# Side-chain replacements in a helical minibinder against the ribonuclease P protein

## The target and its site

The target was the protein component of ribonuclease P from a member of the Prevotellaceae; in bacteria this small protein assists the catalytic RNA that trims precursor transfer RNAs. The sequence used may represent one domain of it.

Target sequence: MATFTFRKPEHLCKQKEIEALFSAGSQSFTAYPLRATFKQVEPTTGPAVKVLLSVAKRRLHHAVDRNRAKRQLREAYRLQKHLLLQALPQDTAINIAFIWLAEKPIRSAKVMERMQTVLLRIADRVNHSNPAAAKPSEVAPHENEGCETV

The site combined two kinds of surface. One was a strand region running from Ser28 to Thr37, with Tyr32 and Pro33 in a loop within it and Leu21 to Ser26 leading into it. The other was strongly basic: Lys104, Arg107, Lys110, Arg114 and Arg121 lay along one side, with Arg35, Arg58 and Arg59 elsewhere in the site.

The binder was a minibinder of 78 residues that met this site with two helices.

Starting design: NEELREILRELEAEQEILNRMYDTADKYYKEFKALVKEKGLPNEASERIARRFRDTMEFLVEQQKKVFDMIEEVEALM

The two are predicted to dock like this:
């Protein structure tokens, strides 16, 4: 039961939640050119996973390149998020930031490959912390104006 | 192209090591920042140590980039 959407409730956009993600207590997995920083949070009625996509100006100076990298990250997550969601223990919620590290454009196939790597490592880490074996359901989002800006 | 496959395996192993080194440095950098806040450590010494963490992490990203580029170049020959 895989879905390939990426709707507004799945976007991490509340400032306090974003700040917590970059503070002590978060974990990171790197698979260059990507890094995933993540933190387990209290479950809500919304999606089990909320995502922020981060492409800094110091990494890619031109807006067109940053927008392309964000689209690549969004596509890679959208198509592969089931690898994480299907492995999450019951009542587990996590916030993730995917961070672009490269200072040049990267082929979409490689972005796909490295996204898979970090998603599987996150799934493994959260299962070691929460041994309950349950697959989270993905709620169909009601998409409107988002907190995610491209 | 058994030699190219061998080289690729070694480069991929090196990349995994570099990825793990980065993640470890990041973990301890965050723990150090929390300790500075908790104990109120001296600003000058604390910032010097924080800068060394950041310099190490940036060096590791550069090495990751180099190995990634080599992997792509080897893959292109296959």
């Amino acid at each position: 039961m895989a879905t390939f959407t990426f709707r507004k409730p799945e976007h991490l956009c509340k400032q306090k939640e974003i700040e917590a993600l970059f503070s002590a207590g978060s974990q990171s997995f790197t698979a260059y050119p990507l890094r995933a920083t993540f933190k387990q949070v209290e479950p809500t009625t919304g999606p089990a996973v909320k995502v922020l996509l981060s492409v800094a100006k110091r990494r890619l100076h031109h807006a067109v390149d940053r927008n392309r990298a964000k689209r690549q990250l969004r596509e890679a997550y959208r198509l592969q998020k089931h690898l994480l969601l299907q492995a999450l223990p019951q009542d587990t919620a996590i916030n993730i930031a995917f961070i672009w590290l490269a200072e040049k454009p990267i082929r979409s196939a490689k972005v796909m490959e490295r996204m898979q790597t970090v998603l599987l490592r996150i799934a493994d880490r959260v299962n070691h912390s929460n041994p309950a074996a349950a697959k989270p359901s993905e709620v169909a989002p009601h998409e409107n104006e988002g907190c995610e800006t491209v | 192209n058994e030699e190219l496959r061998e080289i690729l395996r070694e480069l991929e192993a090196e990349q995994e090591i570099l990825n793990r080194m980065y993640d470890t440095a990041d973990k301890y950098y965050k723990e150090f920042k929390a300790l500075v806040k908790e104990k109120g450590l001296p600003n000058e010494a604390s910032e010097r140590i924080a800068r060394r963490f950041r310099d190490t992490m940036e060096f590791l990203v550069e090495q990751q980039k180099k190995v990634f580029d080599m992997i792509e170049e080897v893959e292109a020959l296959m």

In its first helix, the binder's Asn19 and Asp23 hydrogen-bonded to the backbone of target Thr30, Tyr22 lay on Arg35, and Glu16 formed a salt bridge with Arg121. In its second helix, Phe68 packed among Tyr32, Pro33, Ile106, Lys110 and Arg114, while Asp69, Glu72 and Glu75 paired with Lys104, Arg107 and Lys110.

All structures and all changes in binding described here were computed with a structure-prediction model; none was measured in the laboratory. A replacement was carried forward only if its candidate was predicted to surpass the best design so far.

## Tryptophan in place of Phe68, glutamine in place of Glu75

Together, tryptophan in place of Phe68 and glutamine in place of Glu75 seemed to diminish predicted affinity. In the best design so far, Phe68 filled the pocket around target Tyr32 and Ile106, and Glu75 formed a salt bridge with Lys110. The model gave no reliable pose for the candidate, so its new contacts are unknown. Glutamine has no charge to offer Lys110, and tryptophan is bulkier than phenylalanine; either could have contributed, and the pair cannot be separated.

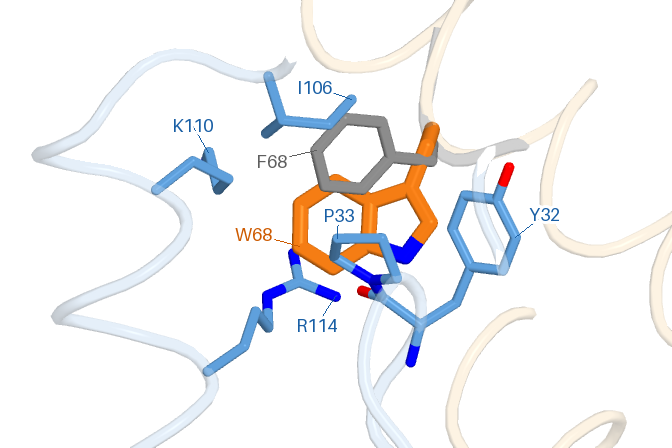
Tryptophan (orange) in place of Phe68 (gray), laid onto the earlier design's pose, with target Tyr32, Pro33, Ile106, Lys110 and Arg114 in blue. Each close-up shows one of several predicted models, with close polar atoms joined by dashes; the text goes by what most predictions agree on, which may be fewer bonds.

## Serine in place of Asp23, tyrosine in place of Glu75

Here is what serine in place of Asp23 and tyrosine in place of Glu75 did to this binder: as a pair, they lowered its predicted affinity by a large margin. Asp23 had hydrogen-bonded to target Thr30, packed on Phe29 and paired with Arg121, while Glu75 had paired with Lys110. The candidate's pose was too uncertain to read. Both replacements removed a negative charge facing a basic residue, a likely part of the loss, though neither can be blamed alone.

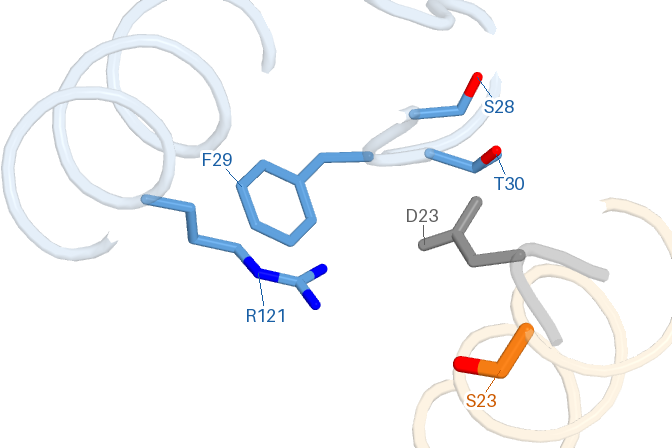
Serine in place of Asp23, laid onto the earlier design's pose, with target Ser28, Phe29, Thr30 and Arg121.

## Isoleucine in place of Tyr22

Predicted binding of the binder after isoleucine replaced Tyr22 was on par with that of the best design so far, and the replacement was not kept. Tyr22 had packed on target Arg35 and hydrogen-bonded to it; isoleucine made only marginal contact with Thr30 and Arg35. Elsewhere, the binder's Asp23 gained a salt bridge with Arg35 and its Lys65 gained one with Glu103, although Lys65 also came near the like-charged Arg59. These new pairings may have offset the lost hydrogen bond.

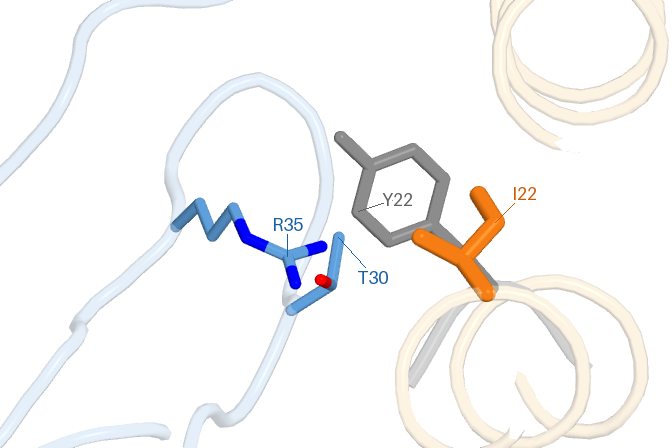
Isoleucine in place of Tyr22, with target Thr30 and Arg35.

## Tyrosine in place of Phe68

Tyrosine in place of Phe68, tested alone, seemed to diminish predicted affinity. The new ring still packed on target Tyr32, Pro33, Lys110 and Arg114 but lost Ile106. In the first helix, the binder's Asp23 lost its packing on Phe29 and its hydrogen bonds to Thr30, while Lys30 gained packing on Phe22. The added hydroxyl probably suited this largely nonpolar pocket less well than the plain phenylalanine ring. Phe68 therefore stayed.

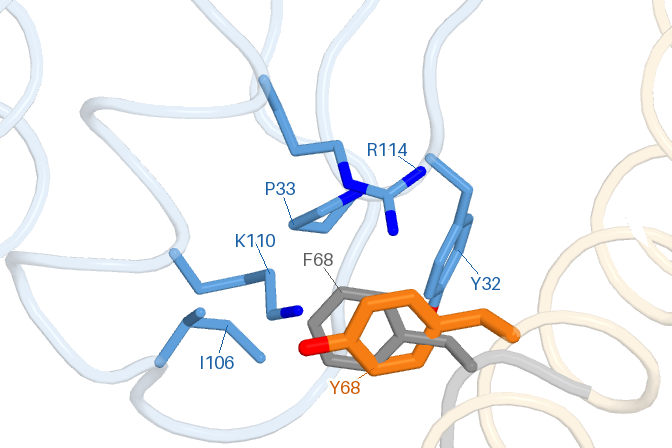
Tyrosine in place of Phe68, with target Tyr32, Pro33, Ile106, Lys110 and Arg114.

## Tryptophan in place of Glu16, aspartate in place of Met57

Here is what tryptophan in place of Glu16 and aspartate in place of Met57 did to this binder: the two together greatly lowered its predicted affinity. Glu16, in the first helix, had formed a salt bridge with target Arg121, whereas Met57, in the second, had touched nothing on the target steadily. No trustworthy pose emerged for the candidate. Uncharged tryptophan could not replace the salt bridge, which plausibly mattered, but the share due to aspartate remains unknown.

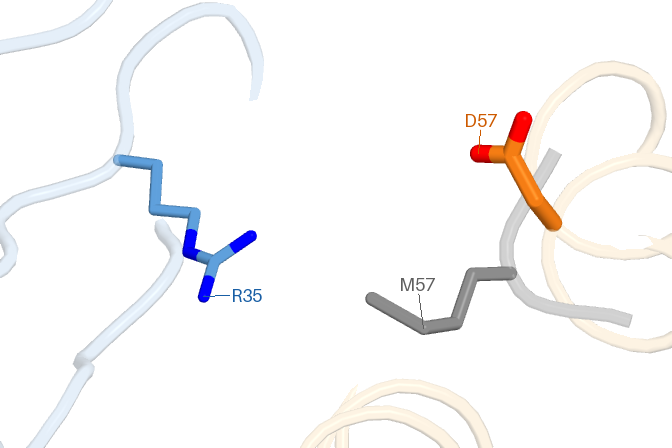
Aspartate in place of Met57, laid onto the earlier design's pose, with target Arg35.

## Asparagine in place of Gln15, serine in place of Gln64

Predicted binding of the binder after asparagine replaced Gln15 and serine replaced Gln64 was far worse than that of the best design so far. Gln15 had hydrogen-bonded to target Arg114 from the first helix, and Gln64 had packed on Tyr32 from the second. The candidate's own contacts could not be resolved with confidence. Both new side chains are shorter, so reduced reach is a reasonable explanation, without showing which position mattered more.

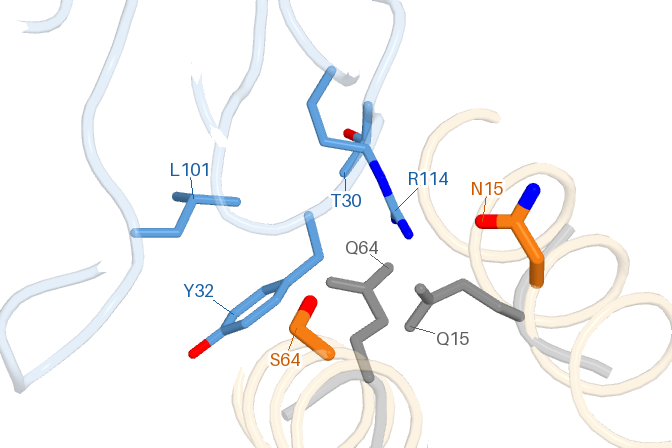
Serine in place of Gln64 and asparagine in place of Gln15, laid onto the earlier design's pose, with target Thr30, Tyr32, Leu101 and Arg114.

## Aspartate in place of Asn19, phenylalanine in place of Gln64

The combination of aspartate in place of Asn19 and phenylalanine in place of Gln64 seemed to diminish predicted affinity severely. Asn19 had packed on target Thr30 and hydrogen-bonded to its backbone; Gln64 had lain against Tyr32. The model was not confident of where the altered binder would sit. Aspartate lacks the amide NH₂ group of asparagine and adds a charge, which may have disturbed the contact with Thr30, but the effect of phenylalanine was not isolated.

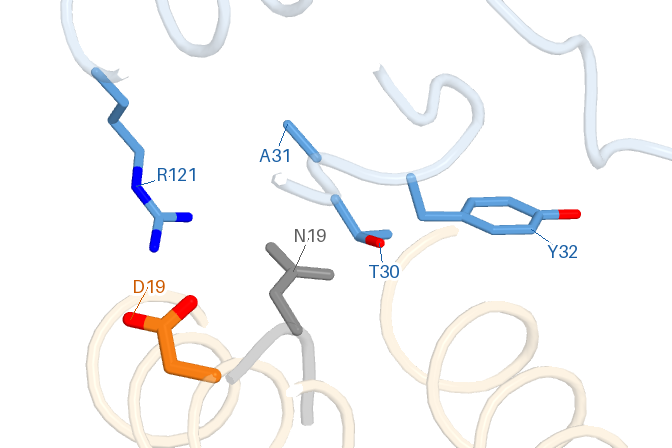
Aspartate in place of Asn19, laid onto the earlier design's pose, with target Thr30, Ala31, Tyr32 and Arg121.

## Lysine in place of Gln15

Here is what lysine in place of Gln15 did to this binder: it lowered predicted affinity. Gln15 had supplied a hydrogen bond to target Arg114. Lysine's contacts could not be assigned reliably, but its positive charge would be expected to sit poorly beside that arginine. Because this was the only replacement, the loss belongs to it, and Gln15 was retained.

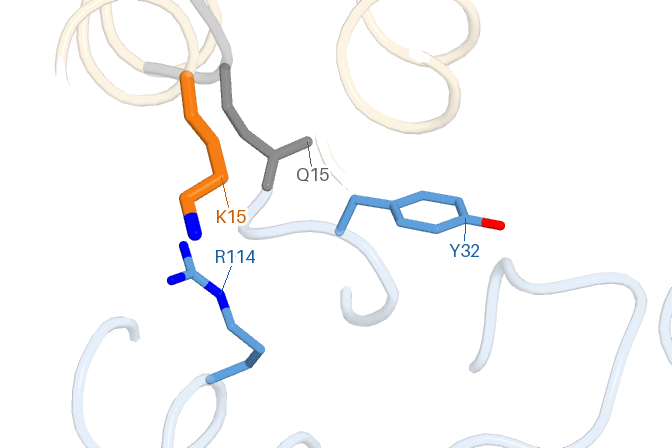
Lysine in place of Gln15, with target Tyr32 and Arg114.

## Leucine in place of Lys39, asparagine in place of Glu58

Predicted binding of the binder after leucine replaced Lys39 and asparagine replaced Glu58 was better than that of the best design so far, so both were carried forward. Neither position, one in each helix, had a steady target contact before or after. Elsewhere, the binder's Lys65 gained a salt bridge with target Glu103, but Glu12 came near the like-charged Glu113 and Phe68 lost its packing on Arg114. These mixed changes do not clearly explain the gain, nor show which replacement produced it.

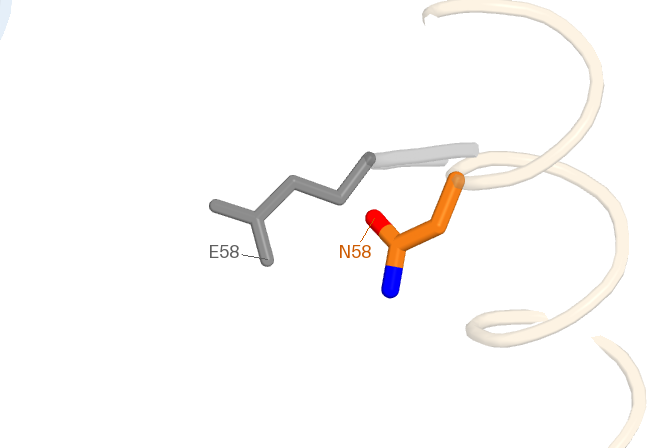
Asparagine in place of Glu58, with no target residue close enough to be drawn.

## Tyrosine in place of Phe59

Tyrosine in place of Phe59 seemed to leave predicted affinity intact. This second-helix position had no steady contact with the target, and the new side chain made none either. The added hydroxyl therefore had no evident partner across the interface, which is consistent with the unchanged result. Phe59 was kept.

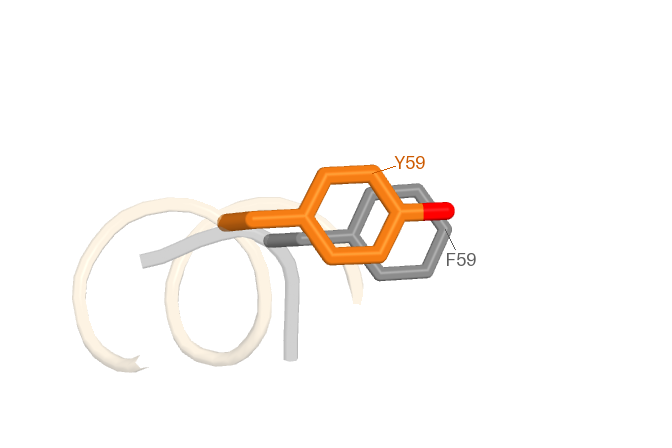
Tyrosine in place of Phe59, with no target residue close enough to be drawn.

## Aspartate in place of Glu75

Here is what aspartate in place of Glu75 did to this binder: it kept predicted affinity about unchanged. In the best design so far, Glu75 formed salt bridges with target Arg107 and Lys110, and aspartate kept both. Nearby, the binder's Glu72 exchanged its salt bridge with Lys104 for one with Arg107. Preserving the negative charge probably mattered more here than the small loss of length. The design retained glutamate.

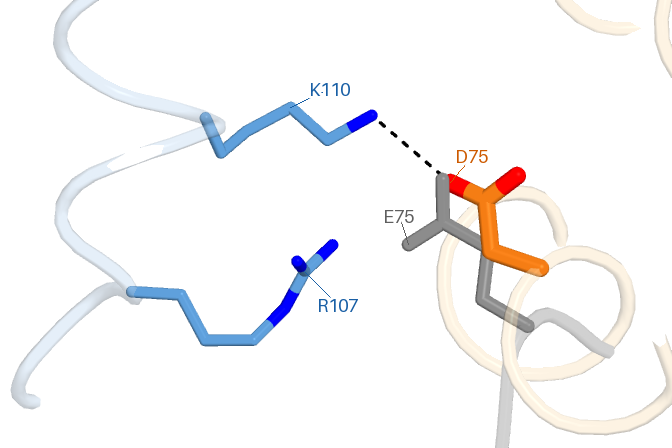
Aspartate in place of Glu75, with target Arg107 and Lys110.

## Leucine in place of Phe68, leucine in place of Glu75

Predicted binding of the binder after leucine replaced both Phe68 and Glu75 was far worse than that of the best design so far. Phe68 had packed on target Tyr32, Pro33, Ile106 and Lys110, and Glu75 had paired with Arg107 and Lys110. The candidate gave no dependable pose. Leucine offers neither an aromatic ring at the first position nor a charge at the second; both deficits may have counted, in unknown proportion.

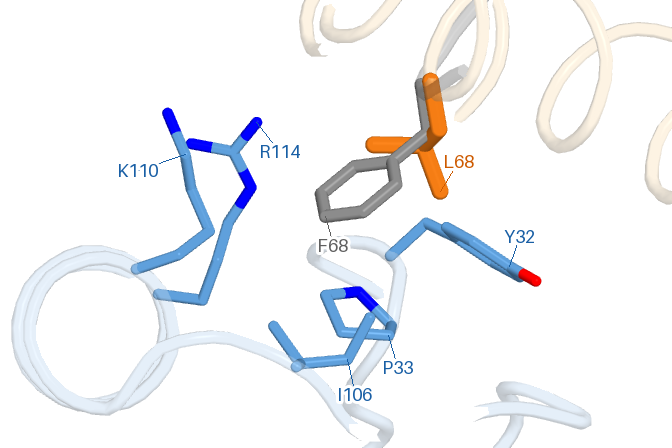
Leucine in place of Phe68, laid onto the earlier design's pose, with target Tyr32, Pro33, Ile106, Lys110 and Arg114.

## Methionine in place of Gln64

Methionine in place of Gln64 seemed to enhance predicted affinity greatly, and it was carried forward. Both side chains packed on target Tyr32, but methionine is nonpolar and probably suited the aromatic ring better than an amide did. In the first helix, the binder's Asp23 and Asp26 gained salt bridges with Arg35. In exchange, Lys65 lost its packing on Tyr32 and its salt bridge with Glu103.

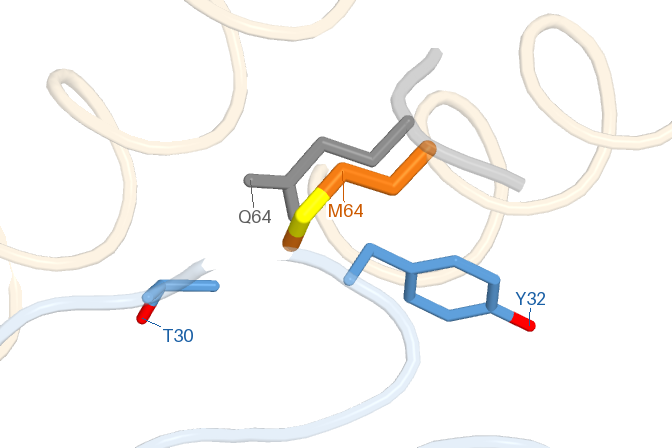
Methionine in place of Gln64, with target Thr30 and Tyr32.

## Leucine in place of Asp23

Here is what leucine in place of Asp23 did to this binder: it sharply lowered predicted affinity. Asp23 had hydrogen-bonded to target Thr30, including its backbone, packed on Phe29 and formed a salt bridge with Arg35. Leucine's pose was uncertain, but its side chain can neither hydrogen-bond nor carry charge, which probably explains the loss. As a single replacement, it ties the effect directly to this position, and Asp23 remained.

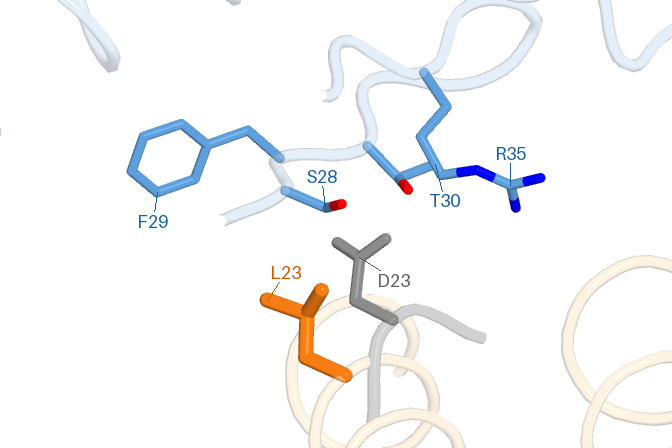
Leucine in place of Asp23, with target Ser28, Phe29, Thr30 and Arg35.

## Tyrosine in place of Gln15

Predicted binding of the binder after tyrosine replaced Gln15 was far worse than that of the best design so far. In that design Gln15 made only slight contact with target Tyr32 and Arg114, so a lost contact does not account for so large a drop. The model found no settled arrangement for tyrosine; its bulk may have been hard to accommodate. Gln15 stayed in place.

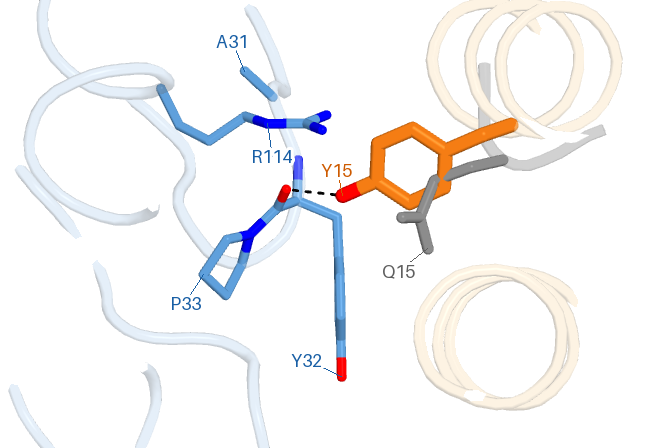
Tyrosine in place of Gln15, with target Ala31, Tyr32, Pro33 and Arg114.

## Glutamate in place of Asp26, leucine in place of Asn58

Glutamate in place of Asp26 and leucine in place of Asn58 together seemed to diminish predicted affinity strongly. Glutamate kept the salt bridge with target Arg35 and hydrogen-bonded to Ser28, but no longer packed on Arg35; leucine, like Asn58, had no steady contact. The binder's Lys65 regained Tyr32 and Glu103, while Lys30 lost Ala24 and Glu75 came near the like-charged Glu113. These modest shifts do not explain the size of the loss, and neither replacement can be singled out.

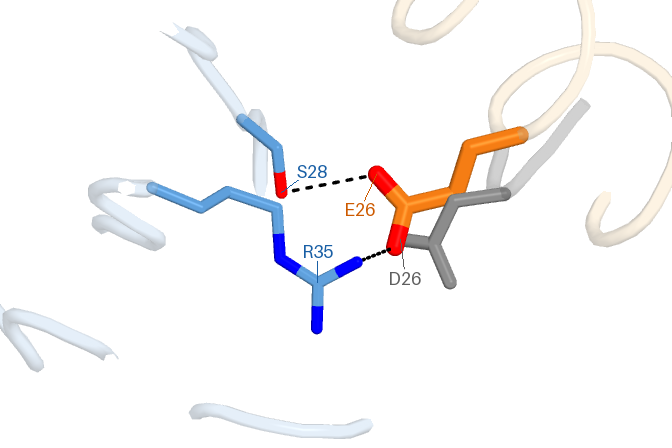
Glutamate in place of Asp26, with target Ser28 and Arg35.

## Glutamate in place of Asn58, arginine in place of Met70

Here is what glutamate in place of Asn58 and arginine in place of Met70 did to this binder: together they raised predicted affinity, and both were carried forward. Glutamate, the residue originally at position 58, now formed salt bridges with target Arg58 and Arg59, despite the nearby like charge of Glu103. Arginine at position 70 touched nothing steadily. The new charge pairing is a plausible source of the gain, but the contribution of arginine was not isolated. The binder's Asp23 also exchanged its salt bridge with Arg35 for a hydrogen bond to Ser28.

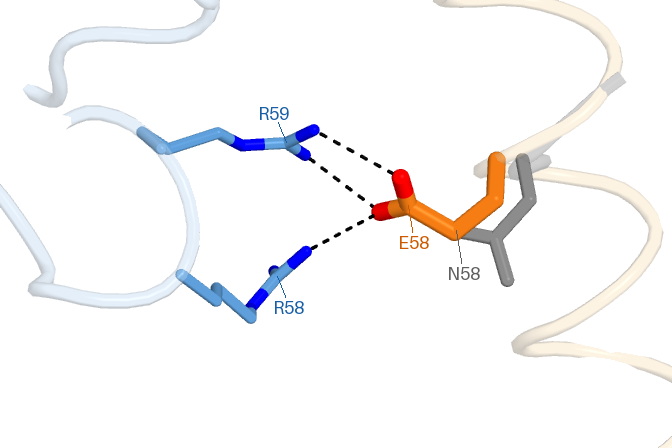
Glutamate in place of Asn58, with target Arg58 and Arg59.

## Histidine in place of Asn19, glutamate in place of Phe68

Predicted binding of the binder after histidine replaced Asn19 and glutamate replaced Phe68 was far worse than that of the best design so far. Histidine kept the hydrogen bonds to the backbone of target Thr30 and Tyr32. Glutamate formed salt bridges with Lys110 and Arg114 but lost the packing on Pro33 and Ile106. New charge pairs apparently did not make up for the lost nonpolar contact, although histidine's part remains unresolved.

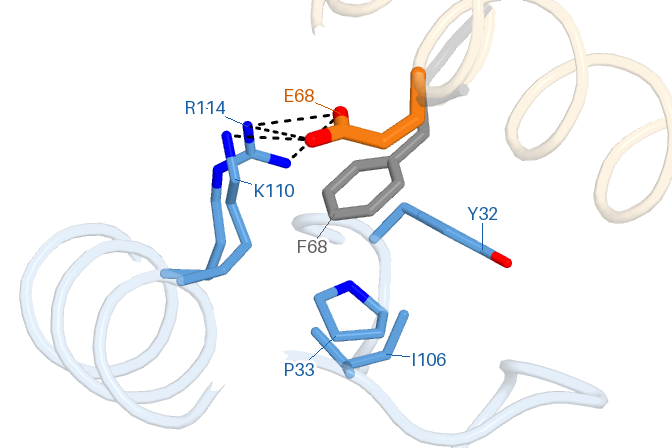
Glutamate in place of Phe68, with target Tyr32, Pro33, Ile106, Lys110 and Arg114.

## Lysine in place of Asn43, arginine in place of Lys65

Lysine in place of Asn43 and arginine in place of Lys65 seemed to leave predicted affinity about intact, and neither was adopted. Position 43 still made no steady contact, and arginine packed on target Tyr32 as Lys65 had. Both residues at position 65 are long and positively charged, which fits the similar result. The binder's Asp23 lost a hydrogen bond to Ser28, and Glu72 lost its salt bridge with Lys104, without a clear net cost.

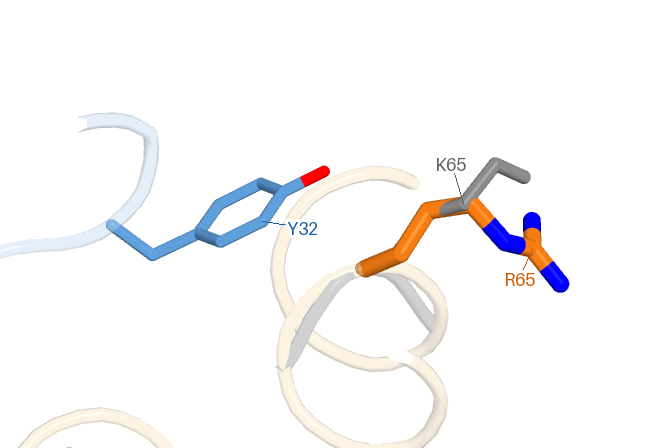
Arginine in place of Lys65, with target Tyr32.

## The resulting design

The overall best was the candidate that introduced Glu58 and Arg70, on a background already carrying Leu39 and Met64. Since Glu58 restored the original residue, the design differed from the start only at positions 39, 64 and 70. Its predicted affinity was far better than that of the starting design, and its modelled interface was confident.

Final design: NEELREILRELEAEQEILNRMYDTADKYYKEFKALVKELGLPNEASERIARRFRDTMEFLVEQMKKVFDRIEEVEALM

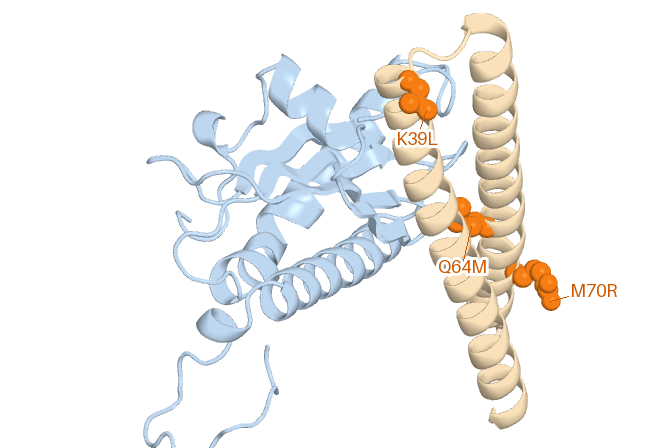
The whole final complex, with the target in pale blue, the binder in pale orange and the side chains that differ from the start as orange spheres.

## What this target wants from a binder

The predictions favored a binder that places nonpolar side chains against Tyr32 and its surroundings, and acids against the basic residues around them. Phe68 was the clearest nonpolar anchor: tyrosine alone weakened predicted binding, and tryptophan, leucine and glutamate all appeared in weaker pairs. At position 64, methionine was strongly favored over glutamine. Phenylalanine did poorly there only alongside a change at Asn19, so it was never judged on its own.

On the first helix, Asp23 is best kept as a small acid that can hydrogen-bond near Thr30; leucine alone was very costly. Gln15 favored an uncharged polar side chain of moderate size, since lysine and tyrosine each did worse. Asn19 and Glu16 are sensibly retained for their contacts with Thr30 and Arg121, though their replacements were tested only in pairs. Tyr22 was less demanding, as isoleucine was tolerated.

On the second helix, position 75 wants a negative charge facing Lys110. Aspartate served as well as glutamate, while uncharged residues appeared only in losing pairs. Glutamate at position 58 is a promising partner for Arg58 and Arg59, with the doubt that it arrived together with Arg70. Position 65 accepted either lysine or arginine.

The main things to avoid are added positive charge beside Arg114, loss of the acids that face basic residues, and polar or charged groups in the pocket of Phe68. Positions without target contacts also deserve care: the gain that came with Leu39 shows that predicted affinity can change where the visible contacts offer no clear reason.